# Tuning a nanobody against a lipocalin-like protein

The starting design was a nanobody that sat against a lipocalin-like protein from Sphingobacteriaceae, mainly through CDR2 and CDR3. All structures and binding effects described here were computed, and none was measured in an experiment.

Target: MKKTSKLLLLSTILFTISCSKSKDKLVLDEKLTGGRWKLSESLNDPGSGTAKWAPVSANPVYYVSFKDNGQMDGNMYPDYTNYTLKDSVTLSFIKKDKSIQNYRYKIDKGVLSMSPAGPIMCIEACGTRYVKIE

Starting nanobody: QVQLVETGGGLVQPGGSLKLSCAASGSIFSIYSLGWYRQAPGKQRELVATMTSTGTKLSEDSVKGRFTISRDNAKNTVYLQMNSLKPEDTAVYYCNAAPFPFSEPLYWGQGTQVTVSS

A model of the two together, with the target as the first chain:
């Protein structure tokens, strides 16, 4: 039994996220700002507790951008115009009417992972992953 | 062509229940996240609950424990069971379909009025 094939599959999954976006110029830094975060994967749980990450369709393209001045834009979160860093693991997205939706977030190896953190919450596990592009 | 059809709105007393239904075409039902937004007078439209085609559910925290979203795959229908209704739940409720739970909806129903008053 060859354990190397399991390690290769895990490594390939990380690399295929990067390679499958060859039309877009990838940005692999750990900065929240300074590019666009293109939606690449979603975490789905059909209510059985067996959540799985899956690639999203390449068309249409969804993205979010975060600017140094606290503005955000893109078509992923169209109701929200501004954001703040609530703490080291939480972003707050702010609508025109000042209502807030929080997201737990992490940036690791050029991948932004996010999940709702209130007032809108997943009933089961859910999340989104983004790769940074120009 | 009508792609989303809502029913089940009405007038109910506080503490009462209503069940909203949204029938969708098969292609919309199998691909899209189906859910409910509501718009109260003088307020912006807000997400209430949504359910992806693979069964992932999201809801607004203020309705958690009171509202339940579900699907009937045989009827291409999504339901919103609304219990313990409060006057602040009064709104027009819109069924919608979106590619992802947080993306802009591509299809909207015409809306159904829910009024909670004594």
């Amino acid at each position: 039994m060859k354990k190397t094939s399991k390690l290769l599959l895990l490594s390939t999954i990380l690399f295929t996220i990067s390679c499958s976006k060859s039309k877009d110029k990838l940005v692999l830094d750990e900065k929240l700002t300074g590019g666009r975060w293109k939606l690449s994967e979603s975490l789905n749980d059909p209510g059985s507790g067996t959540a799985k990450w899956a690639p999203v369709s390449a068309n249409p393209v969804y993205y979010v951008s975060f600017k140094d001045n606290g503005q955000m834009d893109g078509n992923m979160y169209p109701d929200y115009t501004n954001y703040t860093l609530k703490d080291s693991v939480t972003l707050s997205f702010i609508k025109k009417d000042k209502s807030i939706q929080n997201y737990r977030y992490k940036i690791d190896k050029g991948v932004l992972s996010m999940s709702p953190a209130g007032p809108i919450m997943c009933i089961e596990a859910c999340g989104t992953r983004y790769v940074k592009i120009e | 062509q009508v792609q989303l059809v809502e029913t089940g709105g009405g007038l109910v007393q506080p503490g009462g229940s209503l069940k909203l239904s949204c029938a969708a075409s098969g292609s919309i039902f199998s691909i899209y996240s189906l859910g409910w937004y509501r718009q109260a007078p003088g307020k912006q439209r807000e997400l209430v609950a949504t359910m992806t085609s693979t069964g992932t559910k999201l809801s607004e925290d203020s309705v958690k424990g009171r509202f339940t979203i579900s699907r009937d795959n045989a009827k291409n229908t999504v339901y919103l069971q609304m219990n313990s209704l409060k006057p602040e739940d009064t709104a027009v409720y819109y069924c919608n379909a979106a590619p992802f739970p947080f993306s802009e909806p591509l299809y909207w129903g015409q809306g159904t009025q829910v009024t909670v008053s004594s």

Numbering runs sequentially along each chain, not by an antibody scheme, and residues belong to the binder unless marked as the target's.

In CDR2, K57 and S59 paired backbone to backbone with target I123 and M121, while L58 rested on target I120 and C122. Framework residues L47, E60 and D61 met the same loop at target P119 and I120. In CDR3, F100 lay against target L39, V56 and Y62, and F102 reached a second hydrophobic patch. Each mutant was built on and compared with the incumbent, the best design so far.

## The CDR2 strand

The first mutant combined T56N and K57T. T56 had hydrogen-bonded to the backbone of target D45, and K57 had lain along target I123. Predicted affinity was much lower, and no reliable pose emerged. Threonine may cover isoleucine less well than lysine's long chain, but either swap could have been responsible.

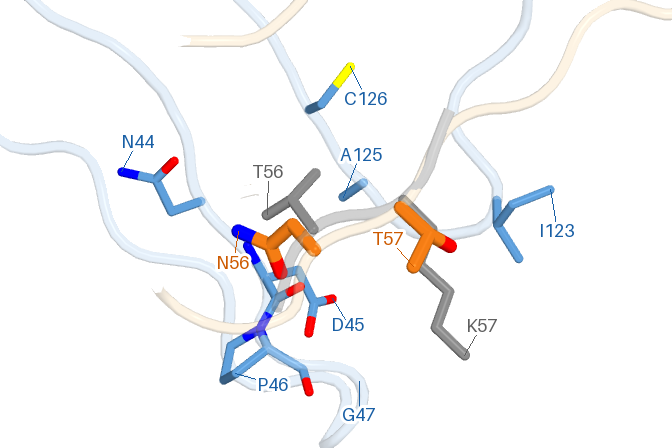
T56N and K57T overlaid on the earlier pose, with old side chains gray, new ones orange, and target residues including D45 and I123 blue. Dashes in these pictures mark polar contacts in a single prediction; a bond that most other predictions lack is treated as absent in the text.

Next, K57T was paired with L58K, changing the side chains on target I123, I120 and C122. This mutant underperformed badly in silico and could not be placed with confidence. A charge on that nonpolar surface was a plausible cause, though the pair did not isolate it.

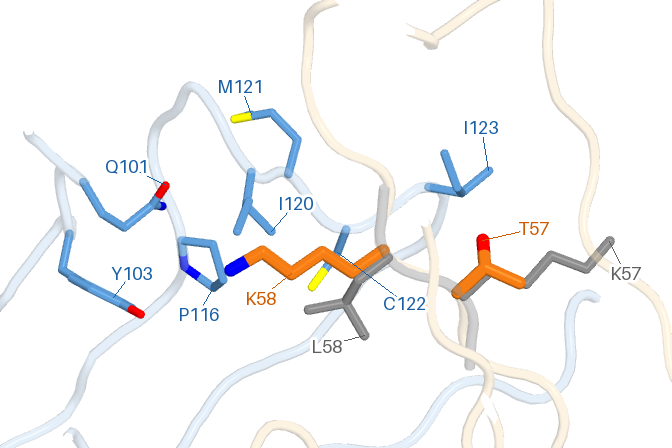
K57T and L58K overlaid on the earlier pose, near target I120, C122 and I123.

## CDR3 and the patch around target I120

L58K was then combined with F102L. Both original residues touched target I120, and F102 also met target Y77, Y103 and P116. Predicted affinity decreased sharply. With no dependable pose, the two effects could not be untangled.

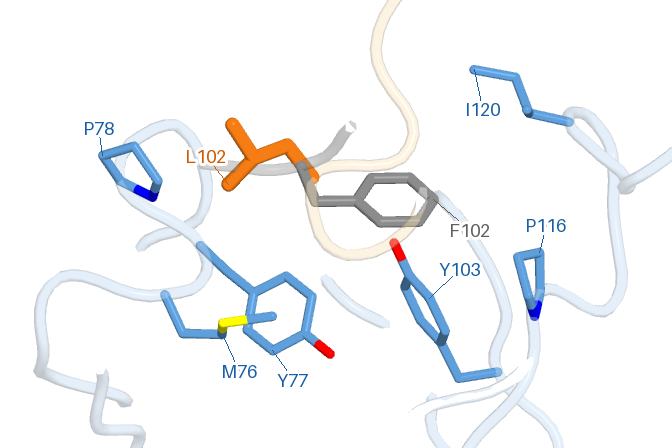
F102L among target Y77, Y103, P116 and I120.

F102Y alone added a hydroxyl to the ring in that patch. The swap was computed to be unfavorable, and the binding geometry became uncertain. Perhaps the hydroxyl lacked a partner in this setting.

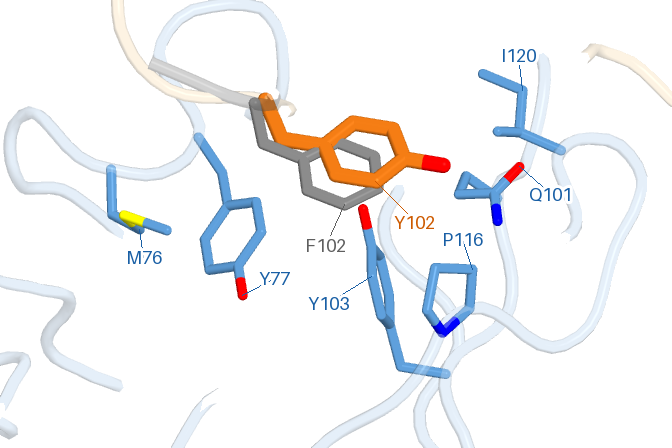
F102Y near target Y77, Q101, Y103 and I120.

T56L with F102K replaced both the hydroxyl bonded to target D45 and the same aromatic ring. Predicted affinity was far lower, with no convincing pose. Burying lysine would probably be costly, although T56L may have contributed.

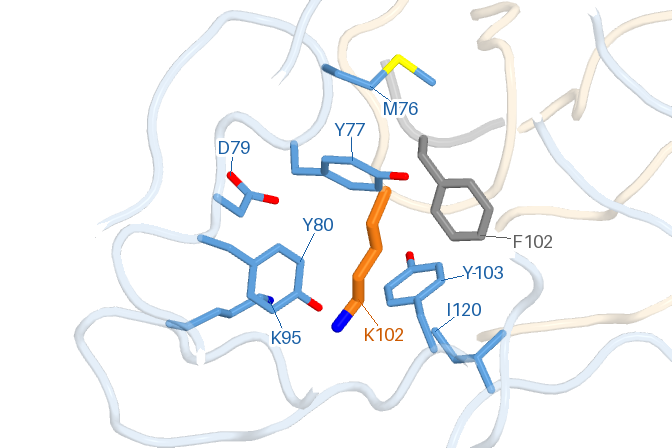
F102K with target Y77, D79, Y103 and I120.

Another mutant joined F102L to E104D, changing that ring and a glutamate that only grazed target P78. It outperformed the starting design in silico and became the incumbent. L102 kept contact with target Y103, P116 and I120 and traded target Y77 for Q101. D104 formed a salt bridge with target K95 and a backbone hydrogen bond with target D79, despite their shared negative charge. Elsewhere, T56 lost its bond to target D45 but met target C126, and L58 reached target P116. The new polar contacts offered a likely explanation, but neither swap could be credited alone.

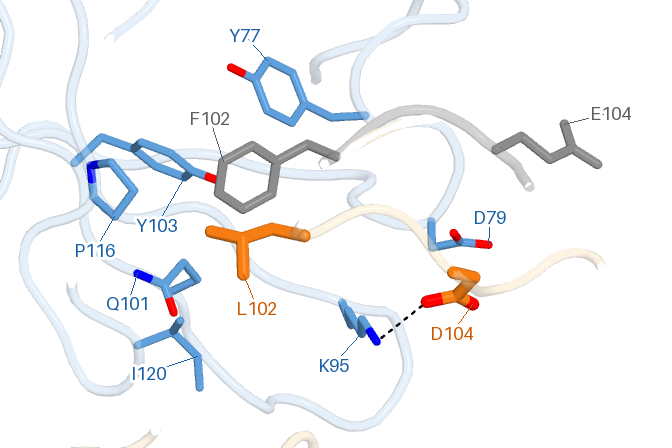
F102L and E104D beside target D79, K95, Q101 and Y103.

## CDR2 and the face around target Y62

T54F and F100G came together. T54 had brushed target N44 and P46, while F100 now lay on target Y62 and M76. Predicted affinity increased, and both swaps were carried forward. F54 settled against target L39, S42, V56, Y62 and M76, with a backbone hydrogen bond to target N44, while G100 made little contact. T56 also bonded to target N44, K57 formed a salt bridge with target E124, and framework I69 met target I123. CDR2 seemed to have taken over the aromatic role from CDR3, possibly using room vacated by F100.

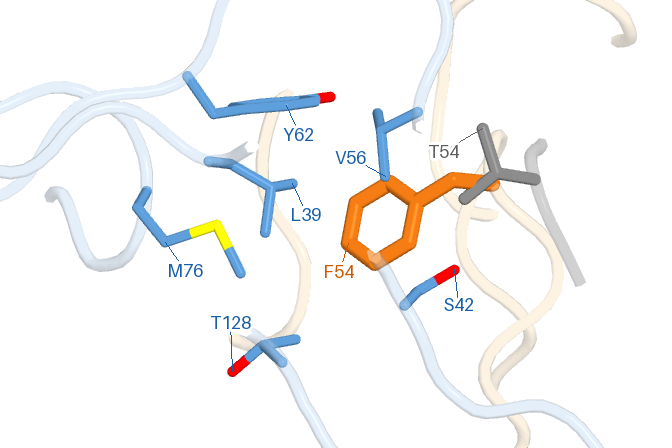
T54F, with the old binder overlaid on the new pose, among target L39, V56, Y62 and M76.

L58K was then tried by itself, replacing the leucine on target C122. It was computed to be strongly unfavorable and left no trustworthy pose. This isolated the swap, suggesting that the site resisted charge and that L58K could have accounted for the earlier losses involving it.

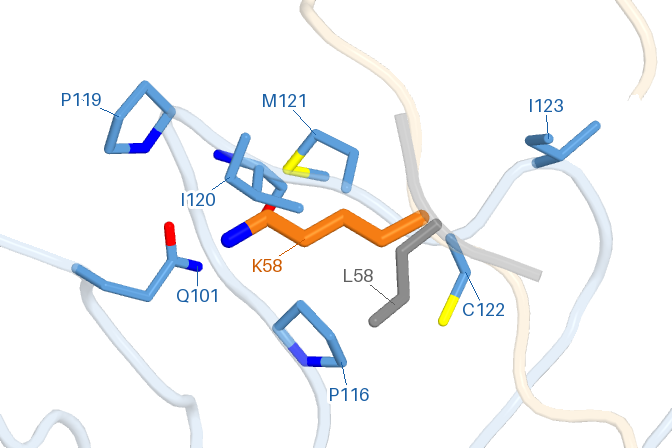
L58K overlaid on the earlier pose, beside target P116, I120 and C122.

G55W and T56Y enlarged a glycine that skimmed target N44 and a threonine that bonded to it and touched target C126. Predicted affinity decreased steeply. The pose shifted, with W55 on target N44 and P46, and Y56 on target P116, C126, G127 and T128. The two rings were probably too bulky for the earlier fit, and the hydrogen bonds from position 56 were gone.

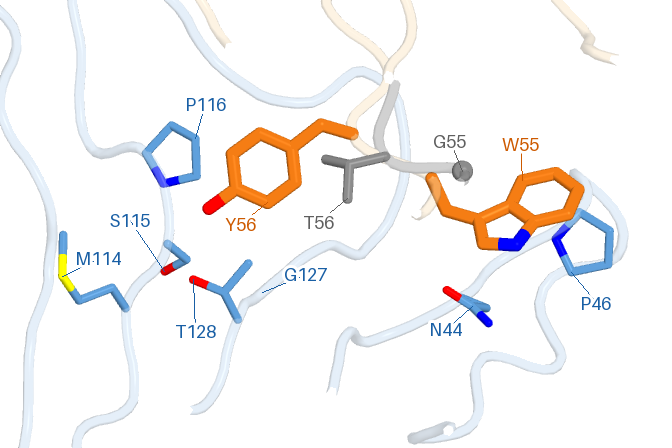
G55W and T56Y near target N44, P46, P116 and T128.

L58K with P101A altered the residues touching target C122 and M76, respectively. The pair greatly underperformed the incumbent in silico, without a well-defined pose. Since L58K was damaging alone, this revealed little about the proline.

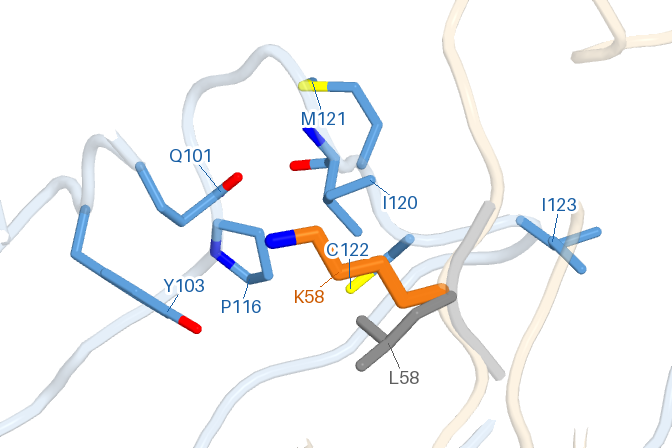
L58K overlaid on the earlier pose, near target Y103, I120 and C122.

S53G and S59K changed a serine at the fringe of target Y62 and another that paired with target M121 and touched target I123. Predicted affinity was much lower. K59 kept those contacts, G53 had no stable partner, and F54 lost target V56. Glycine may have loosened the turn carrying F54, but the contacts hardly explained so large a drop.

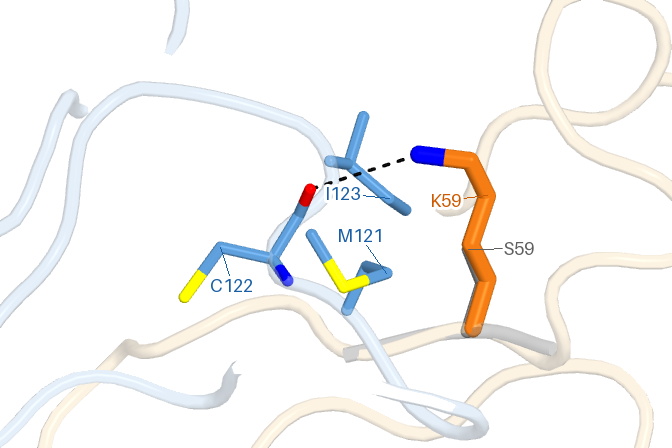
S59K alongside target M121, C122 and I123.

F54V shrank the side chain spanning target L39, S42, V56, Y62 and M76. The swap was computed to be highly unfavorable, and no clear pose remained. Valine was presumably too short to cover this broad surface, so hydrophobicity alone was not enough.

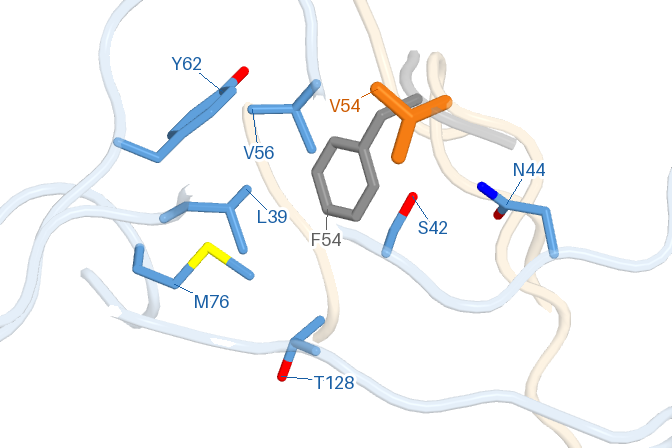
F54V facing target L39, V56, Y62 and M76.

S53L and S103A replaced one serine just reaching target Y62 and another resting on target P78. Predicted affinity decreased substantially. Both new residues kept those contacts, but F54 lost target S42, I69 lost target I123, and L102 lost target Q101. The scattered losses hinted at poorer seating without identifying which swap caused it.

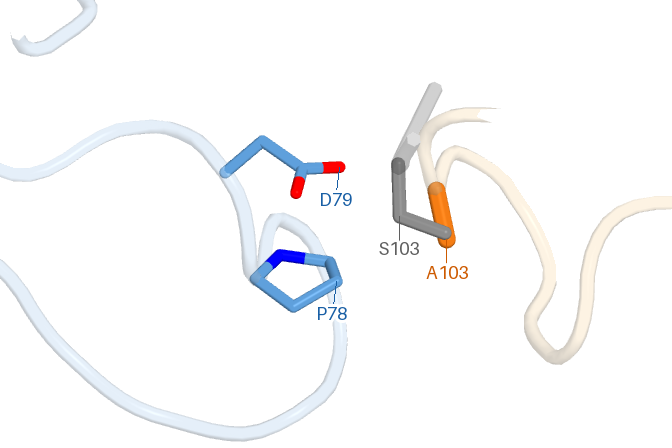
S103A next to target P78 and D79.

## The loop edge at target M121

S59R lengthened the residue that paired with the backbone of target M121 and touched target I123. Predicted affinity was higher, making this the incumbent. R59 preserved both contacts and also packed against target M121, while P101 gained target Y77 and F54 stopped packing on target S42. Arginine probably helped by covering more of the loop, adding a contact that lysine had not made.

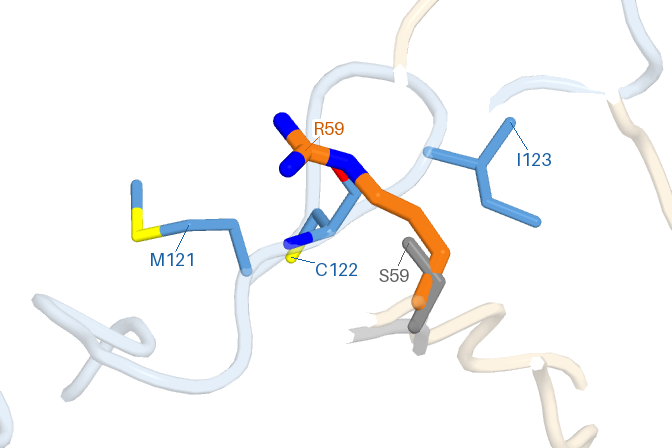
S59R alongside target M121, C122 and I123.

## CDR3 near target Y77, D79 and K95

D104N neutralized the aspartate that bridged to target K95 and sat against target D79. Predicted affinity was essentially unchanged, so D104 stayed. N104 kept the backbone bond and hydrogen-bonded to both target residues. Relief from repulsion may have offset the lost salt bridge.

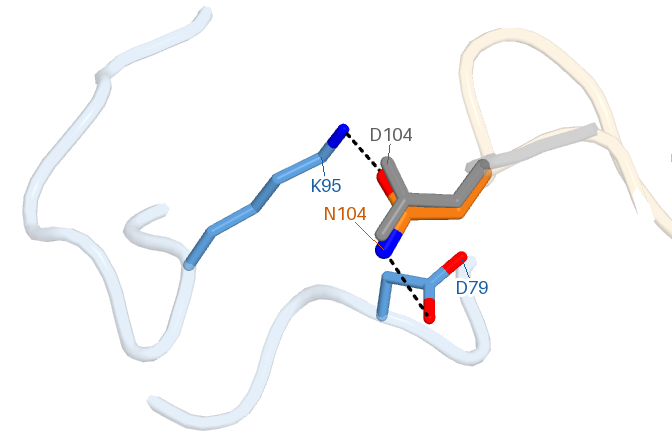
D104N with target D79 and K95.

T56I and L102Y changed the threonine at target N44 and C126 and the leucine on target Q101 and I120. The mutant roughly matched the incumbent in silico and was not kept. I56 retained its predecessor's contacts and added target S42, while Y102 turned to target M76 and Y77. Nearby, F54 traded target M76 for S42, and L58 traded target C122 for I120. Gains and losses may simply have balanced.

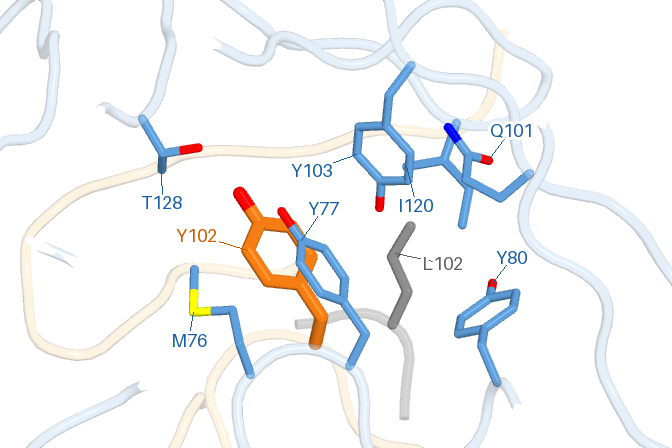
L102Y among target M76, Y77, Q101 and I120.

R59S and L102F restored two starting residues, removing the arginine on target M121 and I123 and the leucine on target Q101 and I120. Predicted affinity decreased. S59 kept its backbone bond but no longer packed on target M121, F102 lay on target M76 and Y77, and P101 lost target Y77. Undoing S59R could have explained the decline, so phenylalanine's share remained unclear.

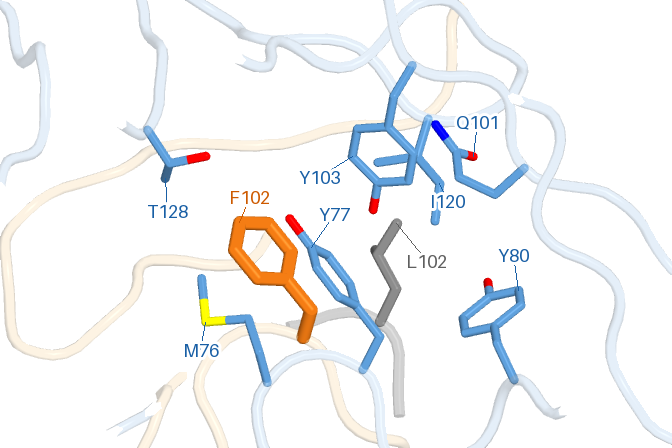
L102F among target M76, Y77, Q101 and I120.

L102V with D104H altered the same leucine and the aspartate beside target D79 and K95. The pair underperformed by a wide margin in silico. V102 touched target Y80 and I120, while H104 kept only the backbone bond to target D79. Losing target K95 without a substitute bond plausibly hurt, as might valine's shorter reach.

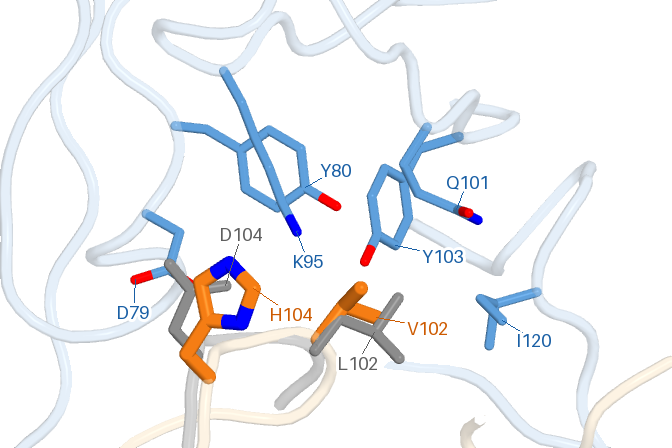
L102V and D104H near target D79, Y80, K95 and I120.

## The whole interface

The best design carried T54F, S59R, F100G, F102L and E104D. Its predicted affinity was far higher than that of the start, and its interface was modelled with confidence.

Final nanobody: QVQLVETGGGLVQPGGSLKLSCAASGSIFSIYSLGWYRQAPGKQRELVATMTSFGTKLREDSVKGRFTISRDNAKNTVYLQMNSLKPEDTAVYYCNAAPGPLSDPLYWGQGTQVTVSS

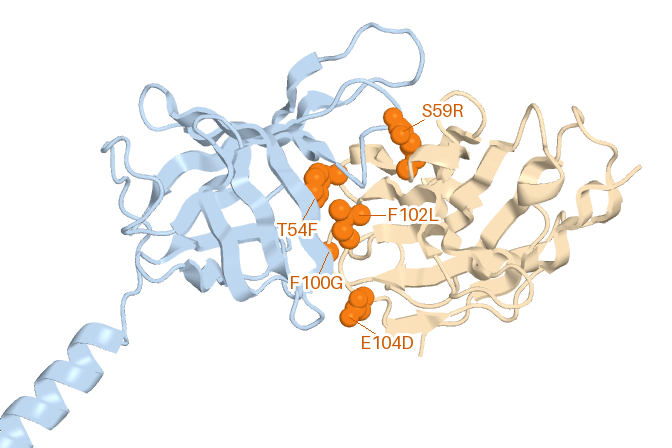
The final complex, with the target pale blue, the binder pale orange, and side chains that differ from the start as orange spheres.

The predictions favored a CDR2 whose backbone paired with target M121 and I123, carrying lysine at 57 near target E124, leucine at 58 on target P116 and C122, and arginine at 59. They also favored phenylalanine at 54 across target L39, V56, Y62 and M76, accompanied by glycine at 100. In CDR3, leucine suited 102, although tyrosine was tolerated alongside isoleucine at 56. Position 104 did best with aspartate or asparagine, short polar side chains that engaged target D79 and K95.

The clearest things to avoid were lysine at 58 and a small side chain at 54. Evidence from paired swaps also argued against bulky rings at both 55 and 56, replacing S53 or K57, putting lysine at 102, and combining valine at 102 with histidine at 104.